Computed effects of changes in a nanobody aimed at a CENP-V/GFA domain-containing protein

The target was a CENP-V/GFA domain-containing protein from Pseudomonadota, and the binder was a nanobody of 118 residues. Both chains were numbered sequentially from their first residue, so the nanobody numbers follow no antibody scheme.

Target sequence: MTDQIATGSCQCGKIRYSLLAPSRELHHCHCSMCRKCHASMFGTYATIQREYFLLEEGKEHLTTHLTTSDVHRHFCSGCGAHIYIDVDWEPDLVWFTPGTIDTGHPQHPVETERHIWVGSKNPLYSITGDLPKHEEFD

Starting nanobody sequence: QVQLQESGGGLVQAGGSLRLSCAASAANFEKYVMGWYRQAPGKERAAAAAATSDGRTVAADSVKGRFTISRDNAKNTVYLQMNSLKPEDTAVYYCAAADITSIEFKYWGQGTQVTVSS

Folding the sequences together gives this model.
């Protein structure tokens, strides 16, 4: 019997993880750091307690980049896929990238889905749909 | 400070069973995520099973249904029950621990060899 609800991996497959419980929320971040780190119009993250995010394999292939003095972004050294973020002031939490999920679902409450930092949105991109839009994190 | 000591490894025929034990010296054992990792020859270390501090468990897809992790917080011990063993389960098995404020498993045992003959 297992409590695994999802699995994920980097693009080259060297880093693999499991989610052991529902995530707290999911958001699409339009801040410039997320856009640049992902080379995309925005970055998508879901939040989970650290103990429910299990690195199954490939820890030695993770590289860390600091975007501020206290935000650590972890990505695959081989293929560049970003896997998760942690911050010094929230040691119990992990923000992982749902775009790297292979099987299953984060099981976050649907009403938590939203766009954040929309004042920093790249002007080449138009947000569509009915999700809430926040000027900051909340 | 956490010290981990594995026991129970050895040679077993395919289809057989083994039970690994890991004794922990830790003041707050119940607050750790406990894991069993394994490293087969020529492969990188990978999780076989893990148990969270609140009792959630996972087993890797390759061993799901065959391996079961359990923990006894009163004895500061974590177990790995391995059934229906296959030659590809041959590996060094490591007990590992992470406290819930850590991003990684910081504490590791020295490992115990499991060899499954065909």
């Amino acid at each position: 019997m297992t409590d695994q609800i999802a699995t994920g991996s980097c693009q080259c497959g060297k880093i693999r993880y499991s989610l052991l419980a529902p995530s707290r929320e999911l958001h699409h971040c339009h801040c410039s750091m997320c856009r640049k780190c992902h080379a995309s119009m925005f970055g998508t993250y879901a939040t989970i307690q650290r103990e429910y995010f299990l690195l199954e394999e490939g820890k030695e292939h993770l590289t860390t980049h600091l975007t501020t003095s206290d935000v650590h972004r972890h990505f695959c050294s081989g293929c560049g896929a970003h896997i998760y973020i942690d911050v010094d002031w929230e040691p119990d939490l992990v923000w992982f990238t749902p775009g790297t999920i292979d099987t299953g679902h984060p099981q976050h409450p649907v009403e938590t889905e939203r766009h954040i930092w929309v004042g920093s949105k790249n002007p080449l991109y138009s947000i569509t749909g009915d999700l809430p839009k926040h000027e900051e994190f909340d | 400070q956490v010290q981990l000591q594995e026991s129970g490894g050895g040679l077993v025929q395919a289809g057989g069973s083994l039970r690994l034990s890991c004794a922990a010296s830790a003041a707050n054992f119940e607050k750790y995520v406990m894991g069993w990792y394994r490293q087969a020859p020529g492969k990188e270390r990978a999780a076989a099973a893990a148990a969270t501090s609140d009792g959630r468990t996972v087993a890797a897809d390759s061993v799901k249904g065959r391996f079961t992790i359990s923990r006894d917080n009163a004895k500061n011990t974590v177990y790995l029950q391995m059934n229906s063993l296959k030659p590809e389960d041959t590996a060094v098995y490591y007990c590992a621990a992470a406290d819930i404020t850590s991003i990684e498993f910081k504490y590791w045992g020295q490992g115990t060899q499991v060899t499954v003959s065909s």

The modelled site centered on target strand F53 to E57, flanked by helical R50 to Y52 and K59 to H61, the N-terminal residues M1 to Q4, and a loop with L20 and A21. In the starting nanobody, CDR2 covered much of this surface: A50 lay against L54, T52, S53 and D54 met E51 and Y52, and R56, T57 and V58 reached the N-terminus and L20. CDR3 placed I103 near R50 and Y84, E104 on K59, and F105 on L54. Framework A47 paired with E56, backbone to backbone.

No laboratory measurement was made: the structures were modelled, and each effect was judged from how favorably a structure prediction model rated the interface. Whether any of these nanobodies binds is unknown. Each mutant was built on the template, the best-ranked nanobody to that point, and its changes were kept only if it ranked higher.

1. The first mutant carried R56->P in CDR2. R56 had lain along target D3, A21 and Y52, and its side chain had hydrogen-bonded to the backbone of L20. The mutant ranked far lower, and the template stayed as it was. The model gave no dependable placement, so new contacts could not be read. Proline offers neither the length nor the positive charge of arginine, which probably contributed.

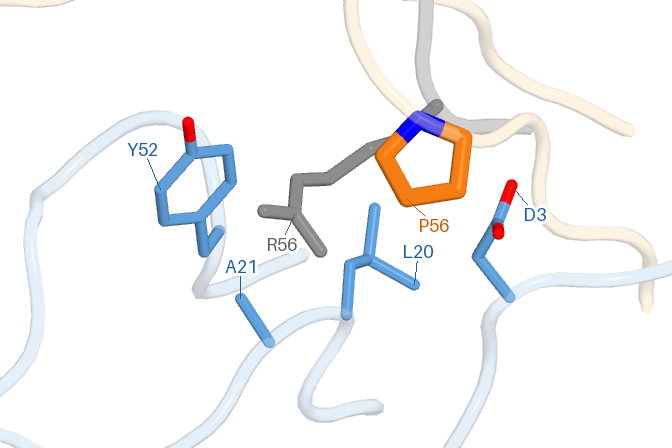
Close-up of R56->P, with the mutant laid onto the earlier pose, the old side chain gray, the new one orange, and target residues D3, L20, A21 and Y52 blue. Throughout, dashed lines are the polar contacts of just the one model drawn; the text follows the consensus of the predictions, so the two can differ.

2. Four changes were combined: A50->R + R56->Q + T101->S + E104->D. A50 had rested on target L54, R56 had made the contacts described above, T101 had only grazed P91 and D92, and E104 had formed a salt bridge with K59. Predicted affinity fell sharply, and the template was retained. The binding pose was again too uncertain to interpret. With four changes made together, the loss could not be assigned to any one of them.

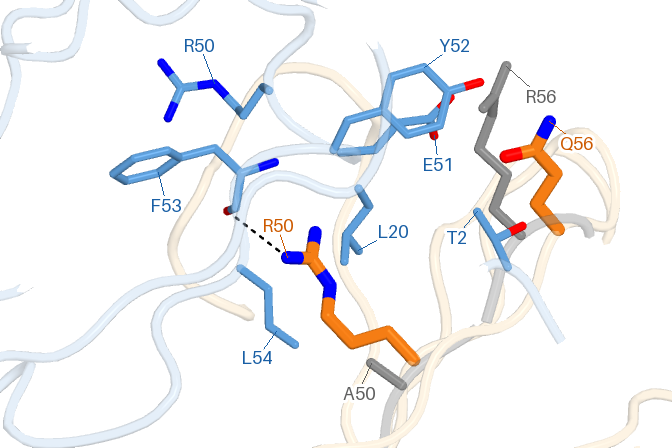
Close-up of R56->Q and A50->R near target residues T2, L20, R50, E51, Y52, F53 and L54.

3. This mutant combined K31->F + V58->F + I100->K + E104->D. K31 had no steady target contact, V58 had touched target Q4 and L20, I100 had lain on E51, and E104 had bridged to K59. It outperformed the template in silico and replaced it. F58 now covered S18, L20, L54 and E56, and D104 kept the salt bridge, while F31 still touched nothing steadily and K100 made only marginal contact. I103 gained F53 and L55, although backbone hydrogen bonds from S102 and I103 to R50 were lost. The larger aromatic surface of F58 may have helped, but the four changes were not separated here.

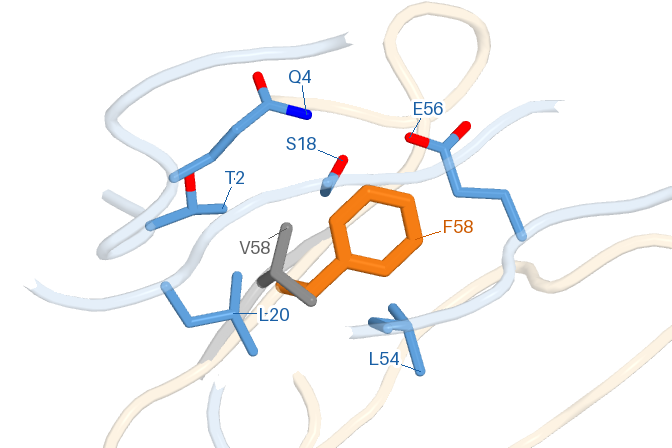
Close-up of V58->F near target residues T2, Q4, S18, L20, L54 and E56.

4. T101->D was made in CDR3, where T101 had skimmed target R50 and P91. The mutant ranked far lower, so T101 was kept. D101 did gain a backbone hydrogen bond to R50, so the contacts do not explain the size of the fall. One possible cost was a new negative charge in the neighborhood of target D92.

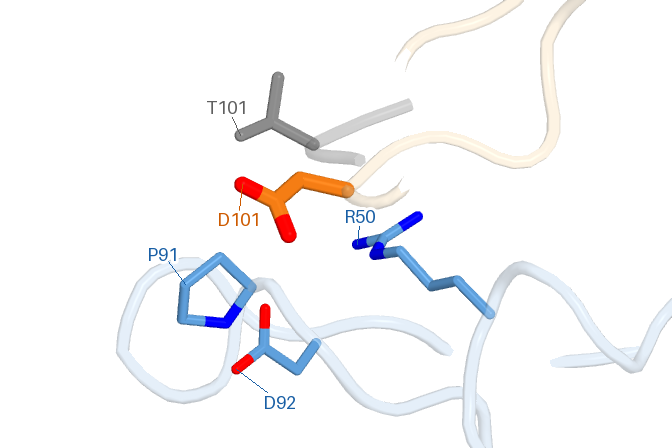
Close-up of T101->D near target residues R50, P91 and D92.

5. F58->I tested the CDR2 residue that had lain across target S18, L20, L54 and E56. The mutant underperformed in silico, and F58 remained in the template. I58 still rested on L20 and L54 but no longer covered S18 or E56. The smaller, non-aromatic side chain probably left part of this surface uncovered.

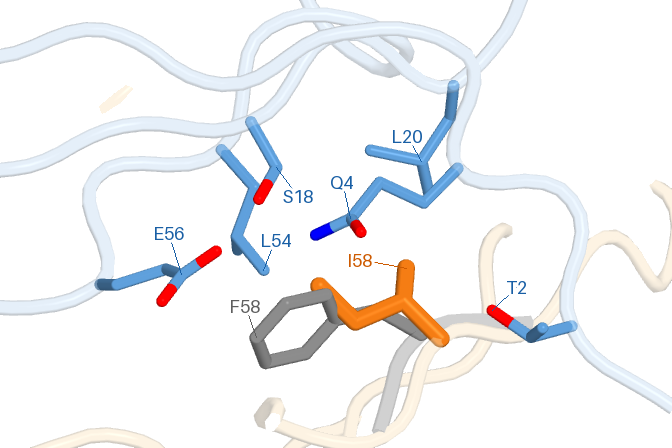
Close-up of F58->I near target residues T2, Q4, S18, L20, L54 and E56.

6. D54->M replaced an acidic CDR2 residue that had hydrogen-bonded to target Y52 and lain against it, despite sitting near the like-charged E51. Predicted affinity dropped steeply, and D54 was retained. No trustworthy pose emerged for M54. Methionine has no carboxylate, so loss of the polar link to Y52 is a plausible cause.

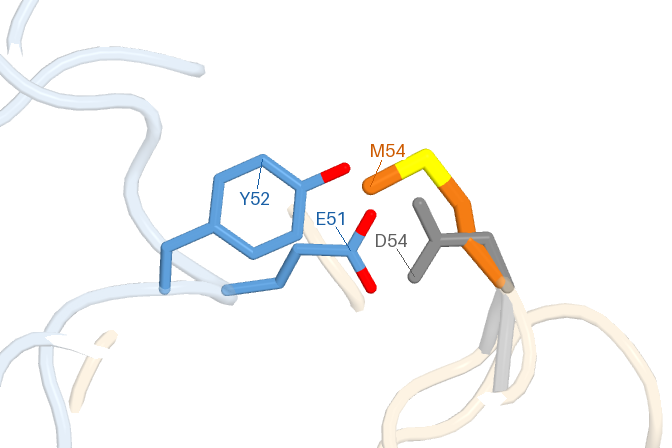
Close-up of D54->M, with the mutant laid onto the earlier pose, near target residues E51 and Y52.

7. S53->D was made next to D54. S53 had hydrogen-bonded to target E51 through both its backbone and its side chain. This mutant fell far below the template, which did not change. The model could not settle on a placement for it. Aspartate would have set a negative charge against the negative E51, and repulsion there is the likely reason.

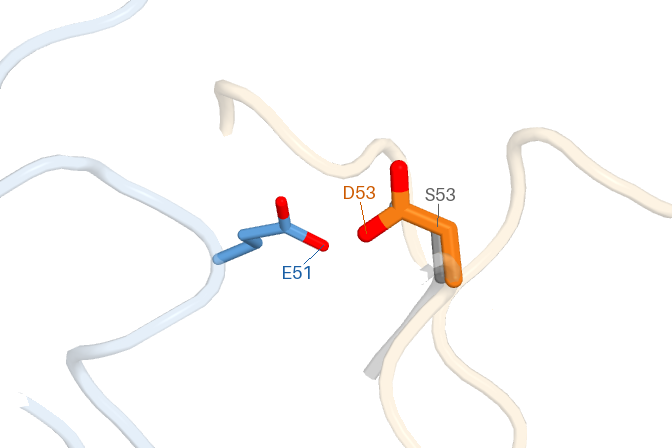
Close-up of S53->D, with the mutant laid onto the earlier pose, near target residue E51.

8. F58->V returned to the residue spanning target S18, L20, L54 and E56. The mutant ranked lower than the template, and F58 was kept. V58 reached only Q4 and L20, and I103 elsewhere in the binder lost its contact with V94. As with isoleucine, the reduced side chain probably covered too little of the surface.

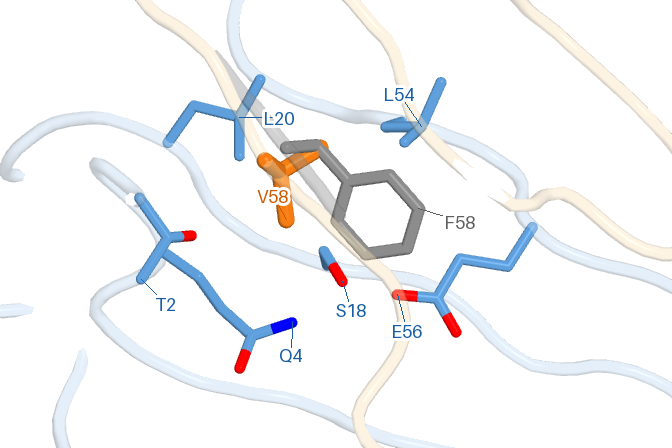
Close-up of F58->V near target residues T2, Q4, S18, L20, L54 and E56.

9. R56->G removed the side chain that had lain along target D3, A21 and Y52 and bonded to the backbone of L20. The computed ranking collapsed, and the template was left unchanged. G56 made only slight contact with T2. Nearby, T52 lost E51, and T57 lost its bonds to the backbones of M1 and D3. The absence of a long, charged side chain probably weakened this whole edge.

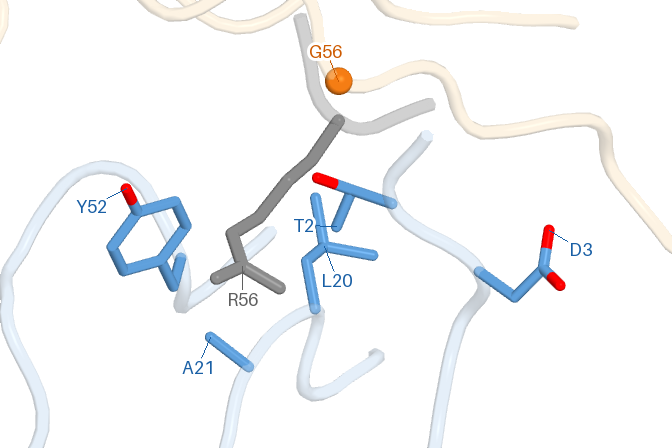
Close-up of R56->G near target residues T2, D3, L20, A21 and Y52.

10. D99->E lengthened an acidic CDR3 residue that had no steady contact with the target. The mutant ranked higher and became the new template. E99 made no steady contact either, and no other contact change was seen. The negative charge was conserved, and nothing at the interface explains the gain.

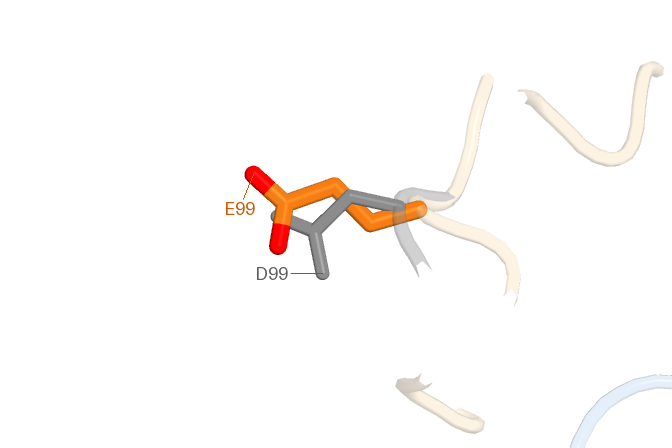
Close-up of D99->E, where no target residue was close enough to be drawn.

11. I103->F altered the CDR3 residue that had nestled among target F53, L55, Y84 and V94. The mutant underperformed the template, which kept I103. F103 lost all four neighbors and merely brushed R50. The phenyl ring was probably too bulky for the space that isoleucine had filled.

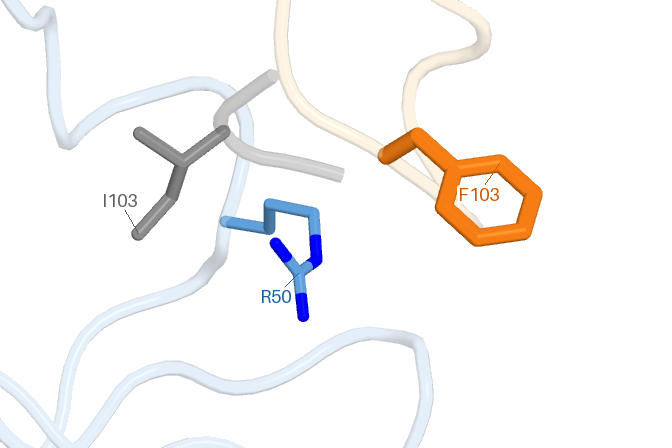
Close-up of I103->F, with the old binder laid onto the new pose, near target residue R50.

12. T57->R placed a long, positive side chain where T57 had paired with target D3 through backbone hydrogen bonds. Predicted affinity was essentially unchanged, and T57 stayed. R57 kept the backbone pairing, added a backbone bond to T2 and lay on M1, while A59 and K64 also gained contacts with T2. These additions brought no predicted benefit, perhaps because the backbone pairing already did most of the work here.

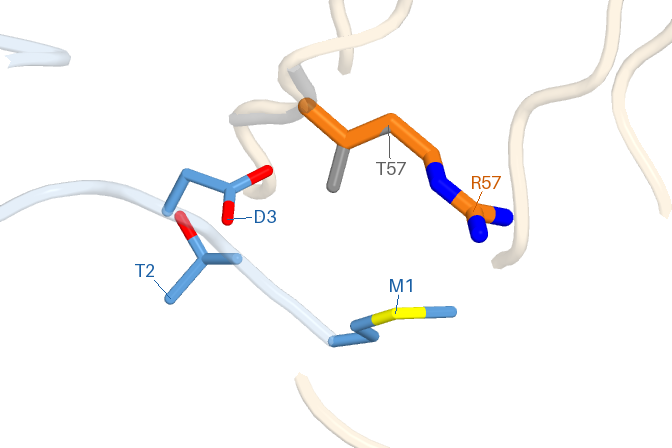
Close-up of T57->R near target residues M1, T2 and D3.

13. Four changes came together: S53->N + T57->V + A59->Y + K100->N. S53 had hydrogen-bonded to target E51, T57 had paired with D3, A59 had lightly touched T2 and Q4, and K100 had lain against E51. The mutant ranked far lower, and none of its changes was carried forward. Its pose was not predicted with confidence. The set removed a positive charge facing E51, but no single change could be blamed.

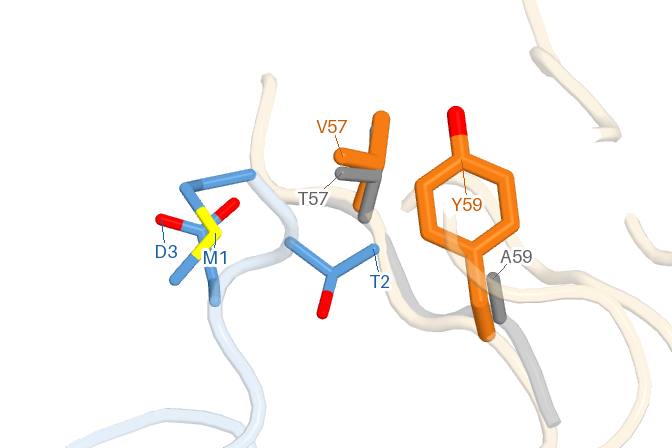
Close-up of T57->V and A59->Y, with the mutant laid onto the earlier pose, near target residues M1, T2 and D3.

14. F58->V was made again, this time on the template carrying E99, where F58 touched target Q4, S18, L20, L54 and E56. Once more the mutant ranked lower, and F58 was retained. V58 kept only Q4 and L20. T57 gained a backbone bond to T2, and K64 settled on T2, but these did not compensate. Loss of aromatic bulk remained the simplest reading.

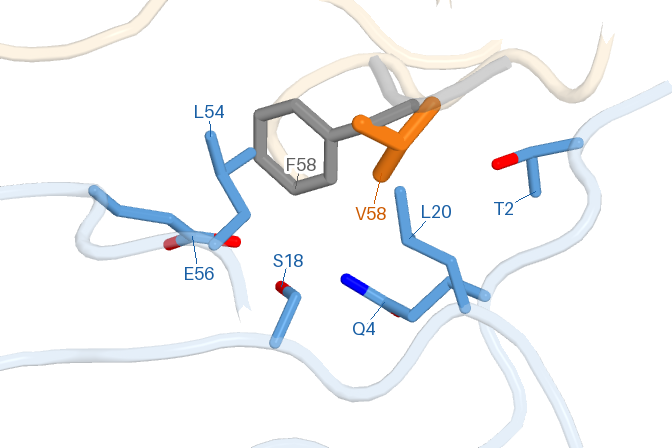
Close-up of F58->V on the later template, near target residues T2, Q4, S18, L20, L54 and E56.

15. A98->R introduced a long, positive side chain at the base of CDR3, where A98 had no steady target contact. The mutant outperformed the template in silico and took its place. The R98 side chain hydrogen-bonded to the backbone of target R50, E51 and F53, and K100 gained a backbone-to-backbone bond with E51. The new polar reach of arginine probably accounts for the gain.

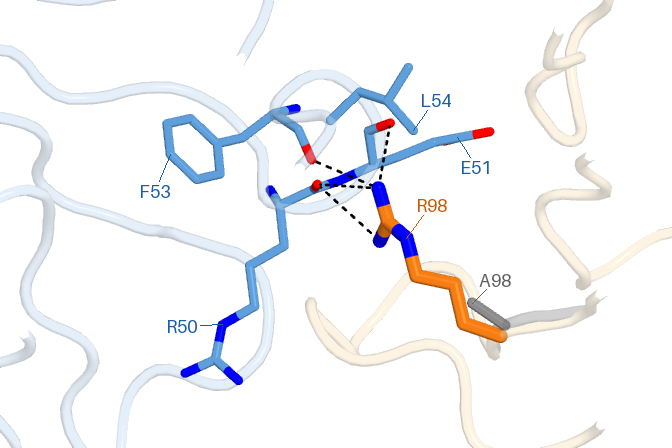
Close-up of A98->R near target residues R50, E51, F53 and L54.

16. This mutant combined A50->F + K100->G + S102->T + F105->P. A50 and F105 had both rested on target L54, K100 had bonded to and lain on E51, and S102 had just touched R50. It ranked far below the template, which was kept. F50 still met L54, but P105 had no steady contact and G100 only grazed R50 and P91. E44 also lost H61, and I103 lost V94. Lost side-chain contact in CDR3 may have contributed, though the changes were not separated.

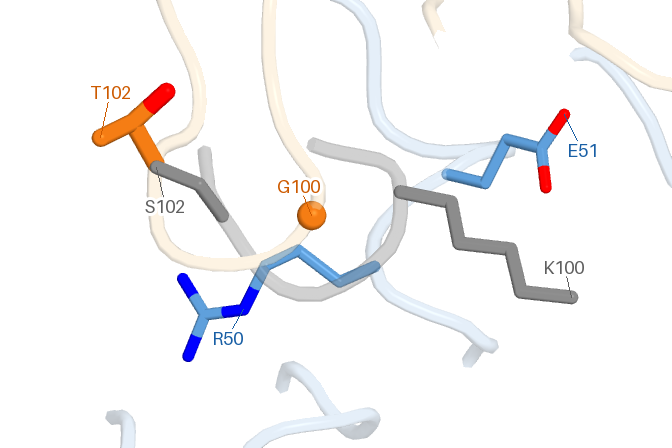
Close-up of K100->G and S102->T near target residues R50 and E51.

17. D54->E lengthened the acid that had hydrogen-bonded to target Y52 and, through its backbone, to E51. The mutant ranked level with the template, and D54 was kept. E54 preserved the contact and hydrogen bond with Y52 but lost the backbone bond to E51. Keeping the carboxylate probably offset that loss.

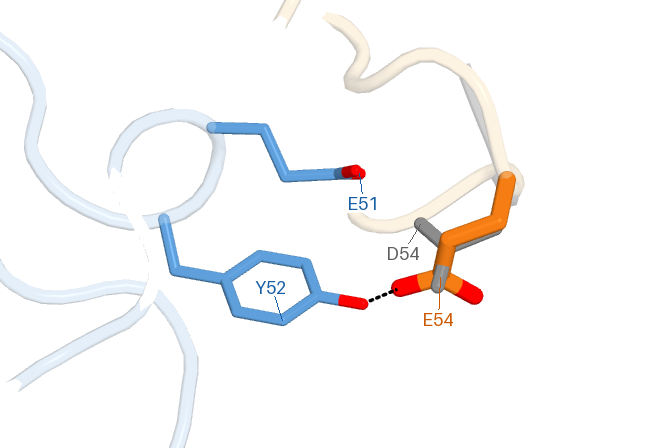
Close-up of D54->E near target residues E51 and Y52.

The best-ranked nanobody overall was the mutant of paragraph 15, which was predicted to be far better than the starting one. It carried K31->F, V58->F, A98->R, D99->E, I100->K and E104->D.

Final nanobody sequence: QVQLQESGGGLVQAGGSLRLSCAASAANFEFYVMGWYRQAPGKERAAAAAATSDGRTFAADSVKGRFTISRDNAKNTVYLQMNSLKPEDTAVYYCAAREKTSIDFKYWGQGTQVTVSS

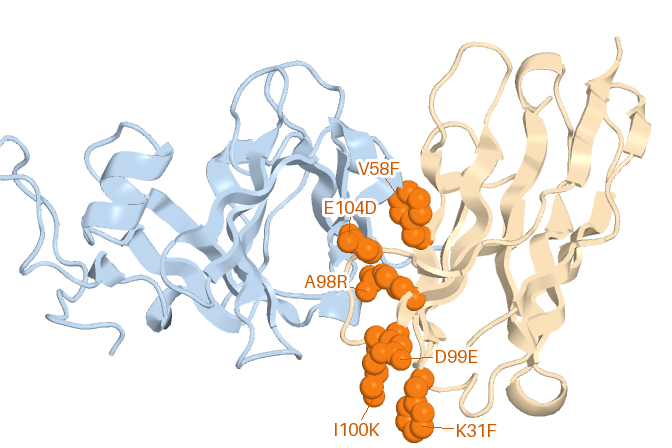
The whole final complex, with the target pale blue, the binder pale orange, and the side chains that differ from the start shown as orange spheres.

Taken together, the predictions favored a CDR2 that keeps R56, whose long, positive side chain reached target D3, L20, A21 and Y52; proline and glycine each failed there alone. Position 58 called for a large aromatic, since isoleucine and valine covered less of the surface around L20 and L54. Position 54 needed an acid, aspartate or glutamate, to meet Y52, and S53 was best left uncharged beside E51. Position 57 tolerated arginine while its backbone paired with D3. In CDR3, I103 suited the space between F53, L55, Y84 and V94 better than phenylalanine, and R98 added bonds to the target backbone. An acid at 104 matched K59, although the exchange of glutamate for aspartate was never tested alone. The benefit of E99 remained unexplained. The predictions advised against new acids at positions 53 and 101, and against trimming R56 or F58. The combined failures involving positions 50, 59, 100, 102 and 105 counsel caution but do not settle what each of those positions needs.